The target is a DUF4276 family protein from Helicobacter rodentium.

Target sequence: MNKIKIYVEGGGNRNLDSSLRKAFNKLLREYGICERNCKVIAGGDGGNALNSLVVSLEKYPNSIALIDSEEIIDTQSKLEHLRKTIKNQDKLKGITENNLFFMVVCMESWIVSDAEALKKHYGPGFKETKIQTSDLIHKDKAKIMKMLKDSIREYKNKEYDKSESFKILEKASVQKIVKSNSYAKEFFEFLKSKIPN

Starting minibinder: MSEFLEKFFNKFGAKTEEEGKRYFYEFVKELSKKPEEELSSEEKQFLSLVKARFDIDEDNLEPLRNISYSEFEKFVRLLRILF

A model of the two together, with the target as the first chain:
């Protein structure tokens, strides 16, 4: 069985790429999806991850991209959501709904699904009561980022730094993520369904 | 990225099939030798696309030696669609 290539938005240098791979591989293992069946690849920004998917698909048709949706998804399909935001429609011609997955509305939406992971990362001054996980897929990016900022406000000279995001995500429970986020559940269930026991 | 790729494409227009493939291999090899901090954004993106298409890494470029000219041409066509 050929590995499923997963181009994940994120990274940008060797250390961030390594942290990205470590976090997503841990989440996959926790969901029962082993590394022999999947290859997590740091894709850079969302455009770069999508371009990598396009060049990969002709030779590796099971390739997928996992990118931030940036906005709440209100379209009938994931592809239609993507068509709203990109100018170059020609590059989408070979992409199906099974090649494209979103972190709705961003990776931080997955992080806030597990306040215990945040508390482990930031320590006892972390304000768990500032984290609200109801209806996460309908909270826009500004609301997600505000939750994070408010939860650590009491730490002087400390703010959420995107370079720490993969370290926090690595501590997160995949079960809490999928419980709070149907788009995350779609991603993990799809991969699990494609991997023989 | 457009200017970077134009320079890349122009170097292939004057070459035989074998010369074009060899130039491509040597170009990727030279980029792969650079420390990360010496790579431009365009060079990093180009390398990531080569890795995605041909399933190579910095420690093993040998798959590029054995690609057919047809496979190489398909990659060039994809780059023109993307950019």
């Amino acid at each position: 069985m050929n590995k499923i290539k997963i181009y994940v938005e994120g990274g940008g240098n060797r250390n961030l790429d390594s942290s990205l791979r470590k976090a997503f591989n841990k989440l996959l293992r926790e969901y029962g999806i082993c590394e022999r069946n999947c290859k997590v690849i740091a894709g850079g920004d969302g455009g770069n991850a999508l371009n990598s998917l396009v060049v990969s698909l002709e030779k590796y048709p099971n390739s997928i991209a996992l990118i931030d949706s940036e906005e709440i998804i209100d379209t009938q399909s994931k592809l239609e959501h993507l068509r709203k935001t990109i100018k170059n429609q020609d590059k989408l011609k070979g992409i199906t709904e099974n090649n494209l997955f979103f972190m709705v509305v961003c990776m931080e939406s997955w992080i806030v699904s597990d306040a215990e992971a945040l508390k482990k990362h930031y320590g006892p001054g972390f304000k768990e009561t500032k984290i609200q996980t109801s209806d996460l897929i309908h909270k826009d990016k500004a609301k997600i980022m505000k939750m994070l900022k408010d939860s650590i406000r009491e730490y002087k000279n400390k703010e959420y730094d995107k370079s720490e995001s993969f370290k926090i995500l690595e501590k997160a429970s995949v079960q809490k993520i999928v419980k709070s986020n149907s788009y995350a559940k779609e991603f993990f269930e799809f991969l699990k369904s494609k991997i023989p026991n | 990225m457009s200017e970077f790729l134009e320079k890349f494409f122009n170097k292939f227009g004057a070459k035989t099939e074998e010369e074009g493939k060899r130039y491509f291999y040597e170009f990727v090899k030279e980029l792969s030798k650079k420390p990360e901090e010496e790579l431009s954004s365009e060079e990093k993106q180009f390398l990531s696309l080569v890795k995605a298409r041909f399933d190579i890494d910095e420690d093993n470029l040998e798959p590029l030696r054995n690609i057919s000219y047809s496979e190489f041409e398909k990659f060039v066509r994809l780059l023109r669609i993307l950019f």

All structures here are computed, and each mutation's effect is inferred from the predicted interface rather than measured.

## Methionine at 52

Does Q45I/A52M/E71N/F83M gain or lose affinity against the starting design? Binder Q45 rests on target N48 and binder A52 on target Y7 and S52, while the other two only graze the target.

Predicted affinity falls sharply, and the mutant has no reliable placement. Methionine may crowd the space alanine occupied, though any of the four mutations could contribute.

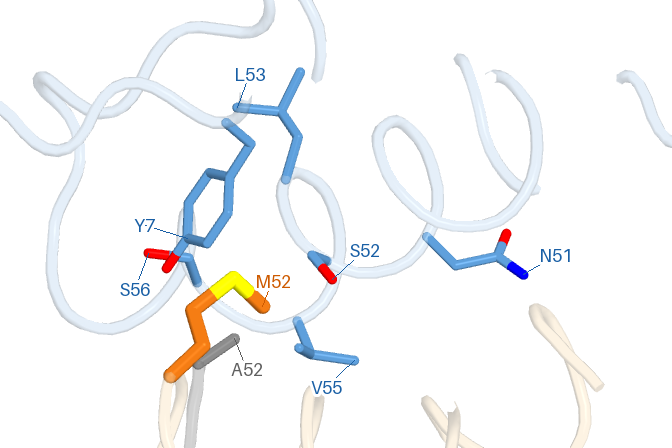
A52M overlaid on the earlier pose near target Y7, S52 and S56, with the old side chain gray, the new one orange and target residues blue. Only one of the repeated predictions is pictured each time, with dashes for its possible hydrogen bonds; some don't hold up in repeat predictions, and the text doesn't count them.

## Two charge reversals and a tyrosine

Does E36K/S48T/E71K/L82Y cost any binding? Binder E36 hydrogen-bonds to the backbone of target R14, and binder L82 lies against target N51, V54 and K91.

Yes, predicted binding drops steeply, leaving the arrangement uncertain. A lysine could be repelled by target R14, and tyrosine may be too big for the leucine's site.

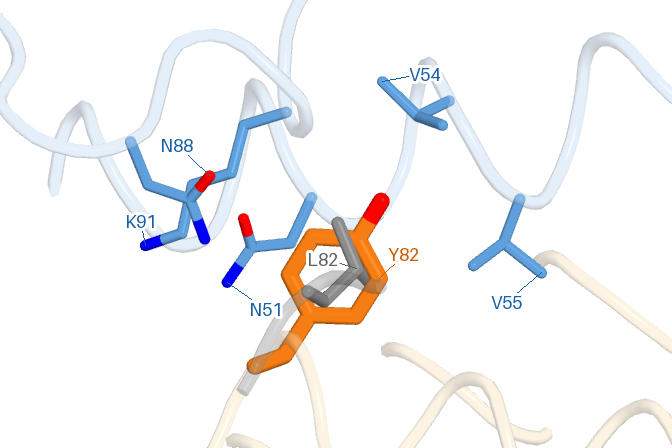
L82Y beside target N51, V54, N88 and K91.

## Tyrosine at 78

Is G13A/E17D/S70E/L78Y enhancing, neutral or detrimental? Of these binder residues, only L78 keeps contact with the target, at V55.

It is strongly detrimental in the prediction. The tyrosine still meets target V55, but binder R53 loses its hydrogen bond to that residue's backbone, and binder D55 loses its salt bridge to target K39. New contacts form elsewhere, so the ring may be shifting the binder.

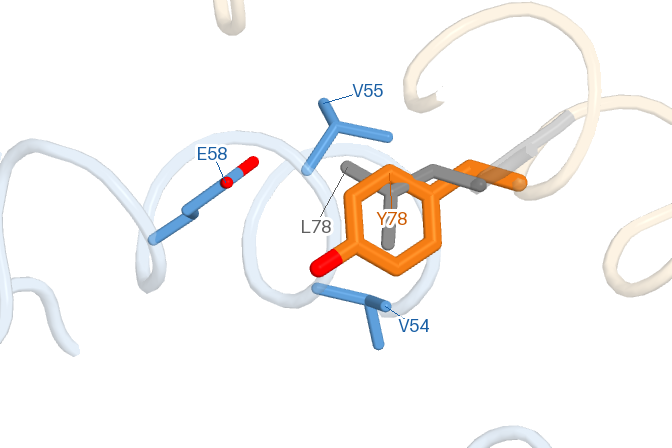
L78Y with target V54, V55 and E58.

## The same tyrosine in new company

Does affinity rise or fall with K51V/R65L/K74R/L78Y? Binder K74 pairs with target E58 and binder L78 touches target V55; the other two have no lasting contact.

Modelled affinity falls, though less steeply. Arginine keeps the salt bridge, and tyrosine reaches target V54 as well as V55. Binder R53 and D55 lose the same bonds as before, which casts suspicion on the shared L78Y.

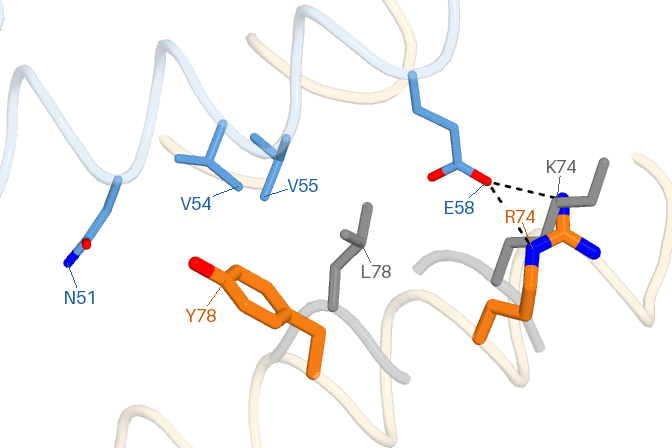
L78Y and K74R near target V54, V55 and E58.

## Trading leucine and phenylalanine

Is there a price for E36R/L49F/F75L/F83H? Binder E36 sits against target N13 and R14, and binder L49 against target N51, S52 and V55. The remaining pair are peripheral.

Yes, a large predicted loss, with no trustworthy pose. Placing arginine next to target R14 and enlarging a central leucine are both plausible causes.

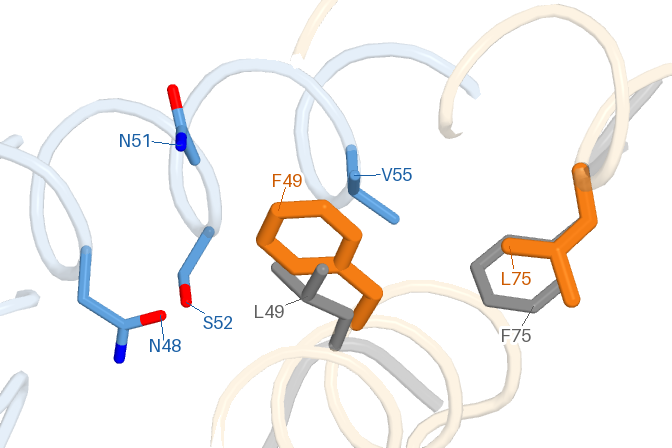
L49F and F75L near target N51, S52 and V55.

## Rewriting the face of helix 3

How should we classify Q45R/L49Q/A52F/L82E? All four original residues lean on the target helix running from N48 through V55.

It is predicted to be highly detrimental, and no convincing complex emerges. Making two contacting leucines polar probably sacrifices hydrophobic packing, while phenylalanine needs much more room than alanine.

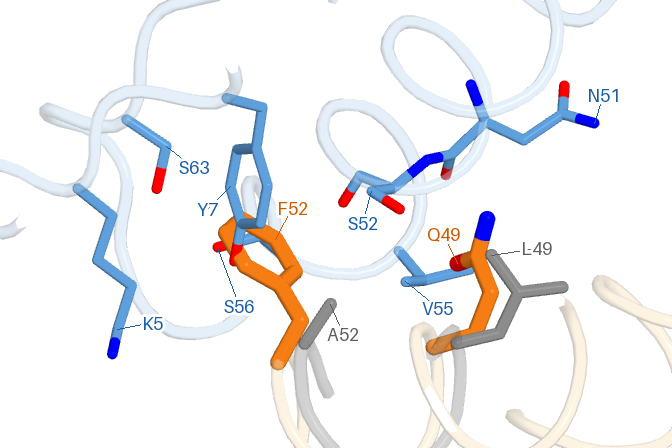
A52F and L49Q overlaid on the earlier pose near target Y7, N51, S52 and V55.

## Three rings and an arginine

Does K44F/A52Y/D55R/L78F gain or lose affinity? Binder D55 forms salt bridges with target K5 and K39, while binder A52 and L78 meet target Y7 and V55, respectively.

It loses heavily in the prediction and cannot be placed with confidence. Arginine would face two lysines where aspartate complemented them, and the rings may add crowding.

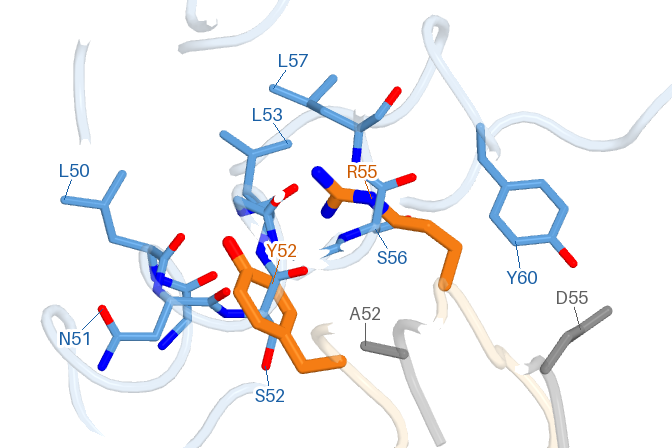
A52Y and D55R overlaid on the earlier pose near target S52, V55, S56 and Y60.

## Phenylalanine at 78

Does F12Y/F46L/K51R/L78F cost us anything? Only binder L78 has a consistent partner, target V55.

Yes, computed binding is much weaker. Phenylalanine touches target V54 and V55 and nothing is lost elsewhere, so the contacts don't explain the drop.

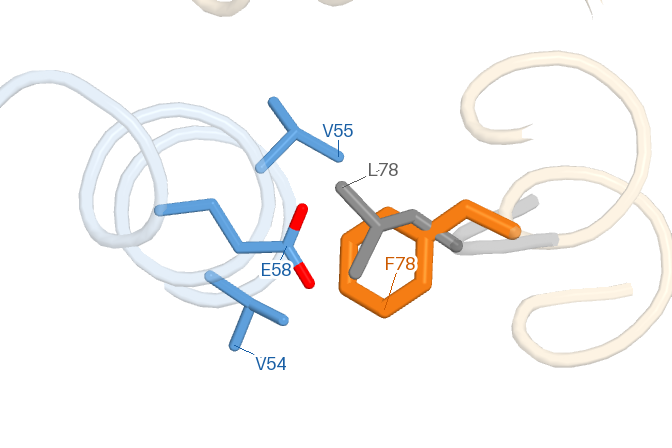
L78F with target V54, V55 and E58.

## Glutamate at 53

Does L49T/R53E/R77H/L82Y help, hurt or do neither? Binder R53 bonds to the backbone of target V55 and forms a salt bridge with target E58. Both leucines touch target N51.

It hurts predicted binding badly, and the pose is unresolved. Glutamate facing target E58 would turn attraction into repulsion, although replacing the leucines may matter too.

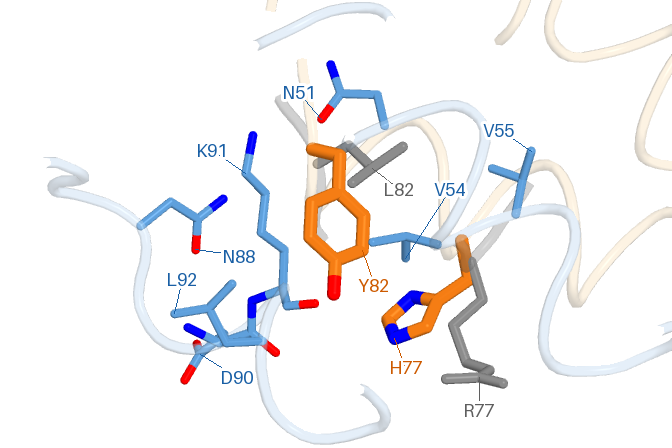
L82Y and R77H overlaid on the earlier pose near target V54, N88 and K91.

## Isoleucine at 78

Which way does affinity move with G20A/F54Y/K74R/L78I? Binder K74 and L78 contact target E58 and V55, respectively; binder G20 and F54 have no regular partner.

Predicted affinity rises, and this mutant becomes the working design. Arginine and isoleucine preserve the old contacts, binder Y54 reaches target K59, and binder F75 settles onto target V55. Binder R53 also ends up near target K59, despite their like charges. Isoleucine may fit where rings did not, but no single mutation can take the credit.

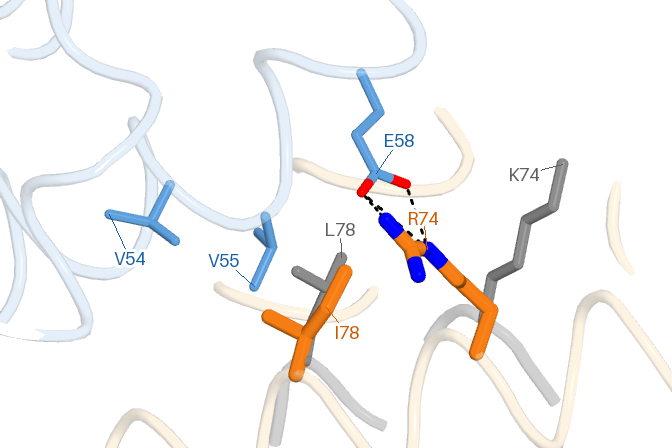
L78I and K74R with target V54, V55 and E58.

## Acids at 45 and 57

Does N10S/F12V/Q45D/D57E give up any binding? Binder Q45 touches target N48, and the other three make no persistent contact.

No, predicted binding improves, and all four mutations join the working design. Binder D45 stays on target N48, while binder E57 gains a salt bridge to target K39. Glutamate's extra carbon plausibly supplies the reach, though its effect is not isolated.

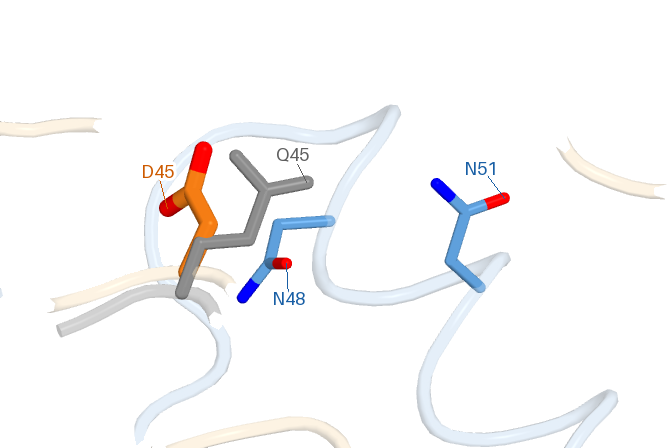
Q45D beside target N48 and N51.

## A pair of methionines

Is E36D/A52M/I78L/L82M enhancing, neutral or detrimental? Binder A52 touches target Y7 and S52, and its backbone now hydrogen-bonds to target S56. The other three have contacts including target R14, V55 and V54, respectively.

The prediction is severely detrimental, with no dependable pose. Since the other mutations are conservative, crowding by A52M is the natural suspect.

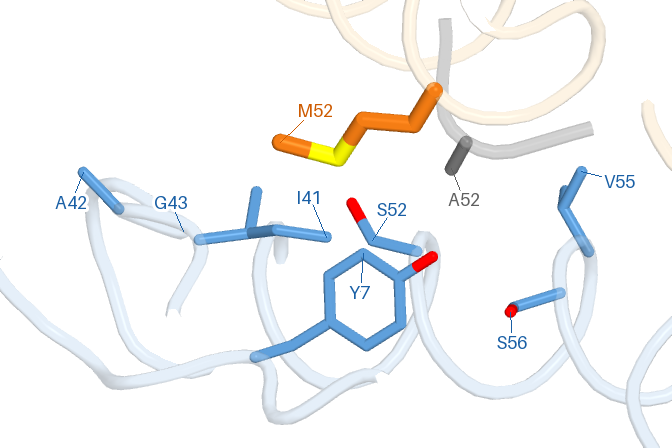
A52M among target Y7, I41, S52 and S56.

## Replacing two arginines

Does R53D/E57Q/R74N/I78N gain or lose against the working design? Both arginines pair with target E58, the glutamate pairs with target K39, and the isoleucine covers target V55.

Expected affinity drops a long way, and the binder's position becomes unclear. Stripping out complementary charges along with a hydrophobic contact is the likely reason.

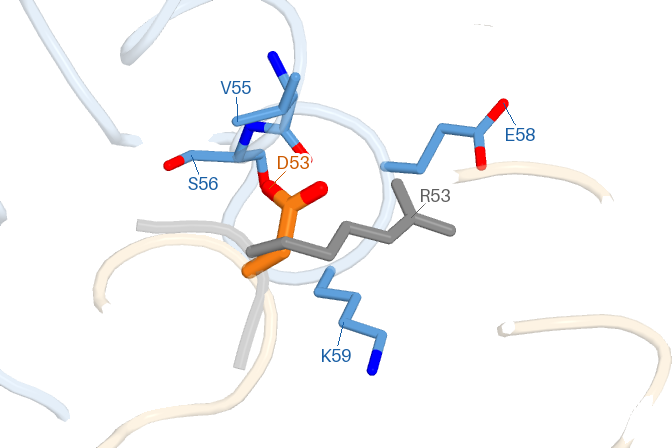
R53D overlaid on the earlier pose near target V55, E58 and K59.

## A pair of tryptophans

Does binding suffer with S48F/A52T/E57W/E71W? Binder S48 hydrogen-bonds to target N48, binder A52 sits by target Y7, and the glutamates pair with target K39 and K59.

Yes, modelled binding weakens. The tryptophans still touch those lysines but cannot form salt bridges, and binder F48 rests on target S52. Binder E36 also lets go of target N13 and R14. The new packing apparently cannot repay the lost polar contacts.

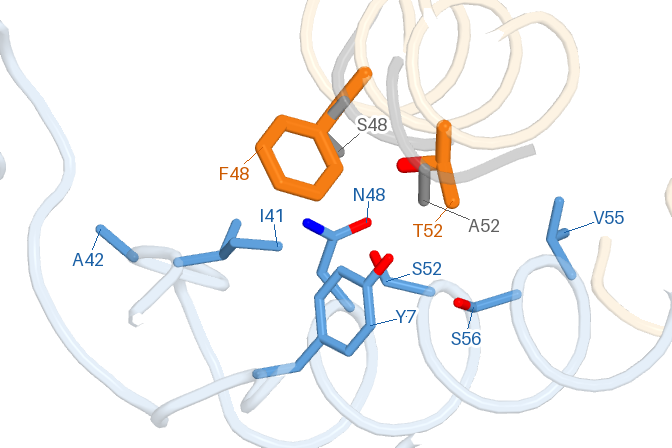
A52T and S48F near target Y7, N48, S52 and S56.

## Redistributing bulk along helix 3

What is the verdict on S48A/L49W/A52I/R53K? These binder residues line the target helix, with contacts including N48, N51, S52 and E58.

It is very detrimental to predicted affinity. Binder W49 and I52 both reach target V55, but binder K53 only brushes its neighbors, and binder A48 and E36 lose their contacts. Extra bulk may keep the helix from seating properly, and lysine offers fewer hydrogen bonds than arginine.

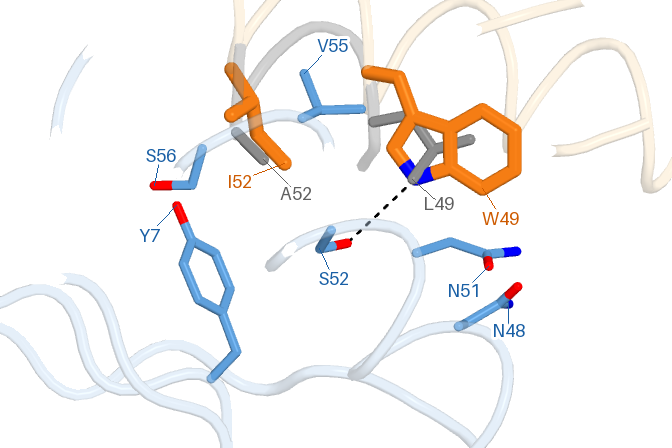
A52I and L49W near target Y7, N51, S52 and V55.

## Asparagine at 52

Is affinity gained or lost with L49M/A52N/R74Q/F83Y? Binder L49 and A52 share target S52, binder R74 pairs with target E58, and binder F83 skims target N51.

Much of the predicted affinity is lost. Binder N52 hydrogen-bonds to target K5 and K39 but leaves target S52 and S56, suggesting a shifted fit. Binder Q74 touches target E58 without a salt bridge. A new hydrogen bond from binder Y83 to target N51 does not rescue the mutant.

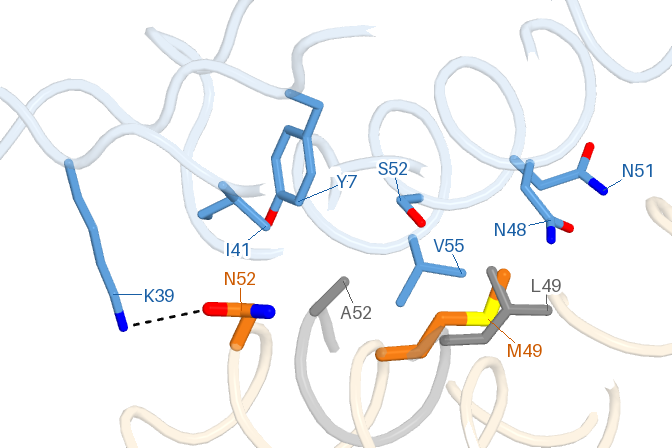
A52N and L49M near target Y7, K39, I41 and N51.

## Asparagine at 49

Does E36W/L49N/E71Y/R74H carry a cost? Binder E36 meets target N13 and R14, and binder L49 meets target N51 and S52. Binder E71 and R74 pair with target K59 and E58.

Yes, a large one in the prediction. Binder W36 bonds to the backbone of target G12, binder N49 moves to target V55, and binder Y71 and H74 both touch target E58. Losing the salt bridges and the leucine's packing probably outweighs these replacements.

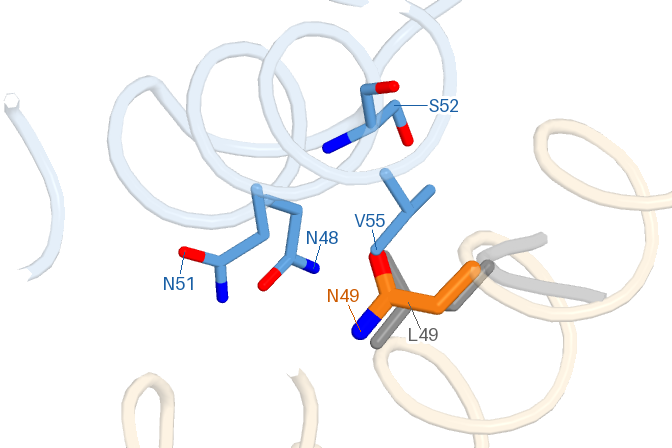
L49N with target N48, N51, S52 and V55.

## What this target wants

The best design by prediction carries G20A/F54Y/K74R/L78I together with N10S/F12V/Q45D/D57E.

Final sequence: MSEFLEKFFSKVGAKTEEEAKRYFYEFVKELSKKPEEELSSEEKDFLSLVKARYDIEEDNLEPLRNISYSEFERFVRILRILF

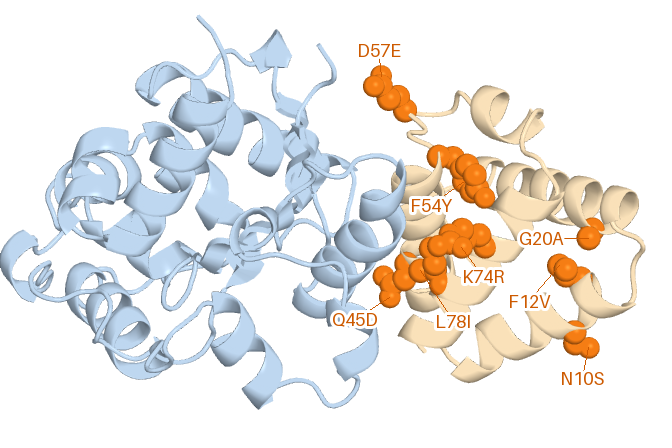
The final complex, with the target pale blue, the binder pale orange and side chains that differ from the start as orange spheres.

Every mutant changed four positions, so preferences at individual sites are inferences. Along the target helix from N48 to K59, the predictions favor compact, nonpolar binder side chains: leucine at 49 and 82, alanine at 52 and isoleucine at 78. Every mutant that enlarged residue 52, replaced L49 or L82, or put a ring at 78 fared worse, even when it added contacts.

Around that core, the predictions favor complementary charges. Binder R53 and R74 face target E58, binder D55 faces target K5 and K39, and binder E57 and E71 pair with target K39 and K59, respectively. At the edges, the best design keeps binder E36 against target R14 and the backbone of binder I81 bonded to target N88. For predicted affinity, avoid reversing or removing these charges, and avoid trading them for aromatic bulk.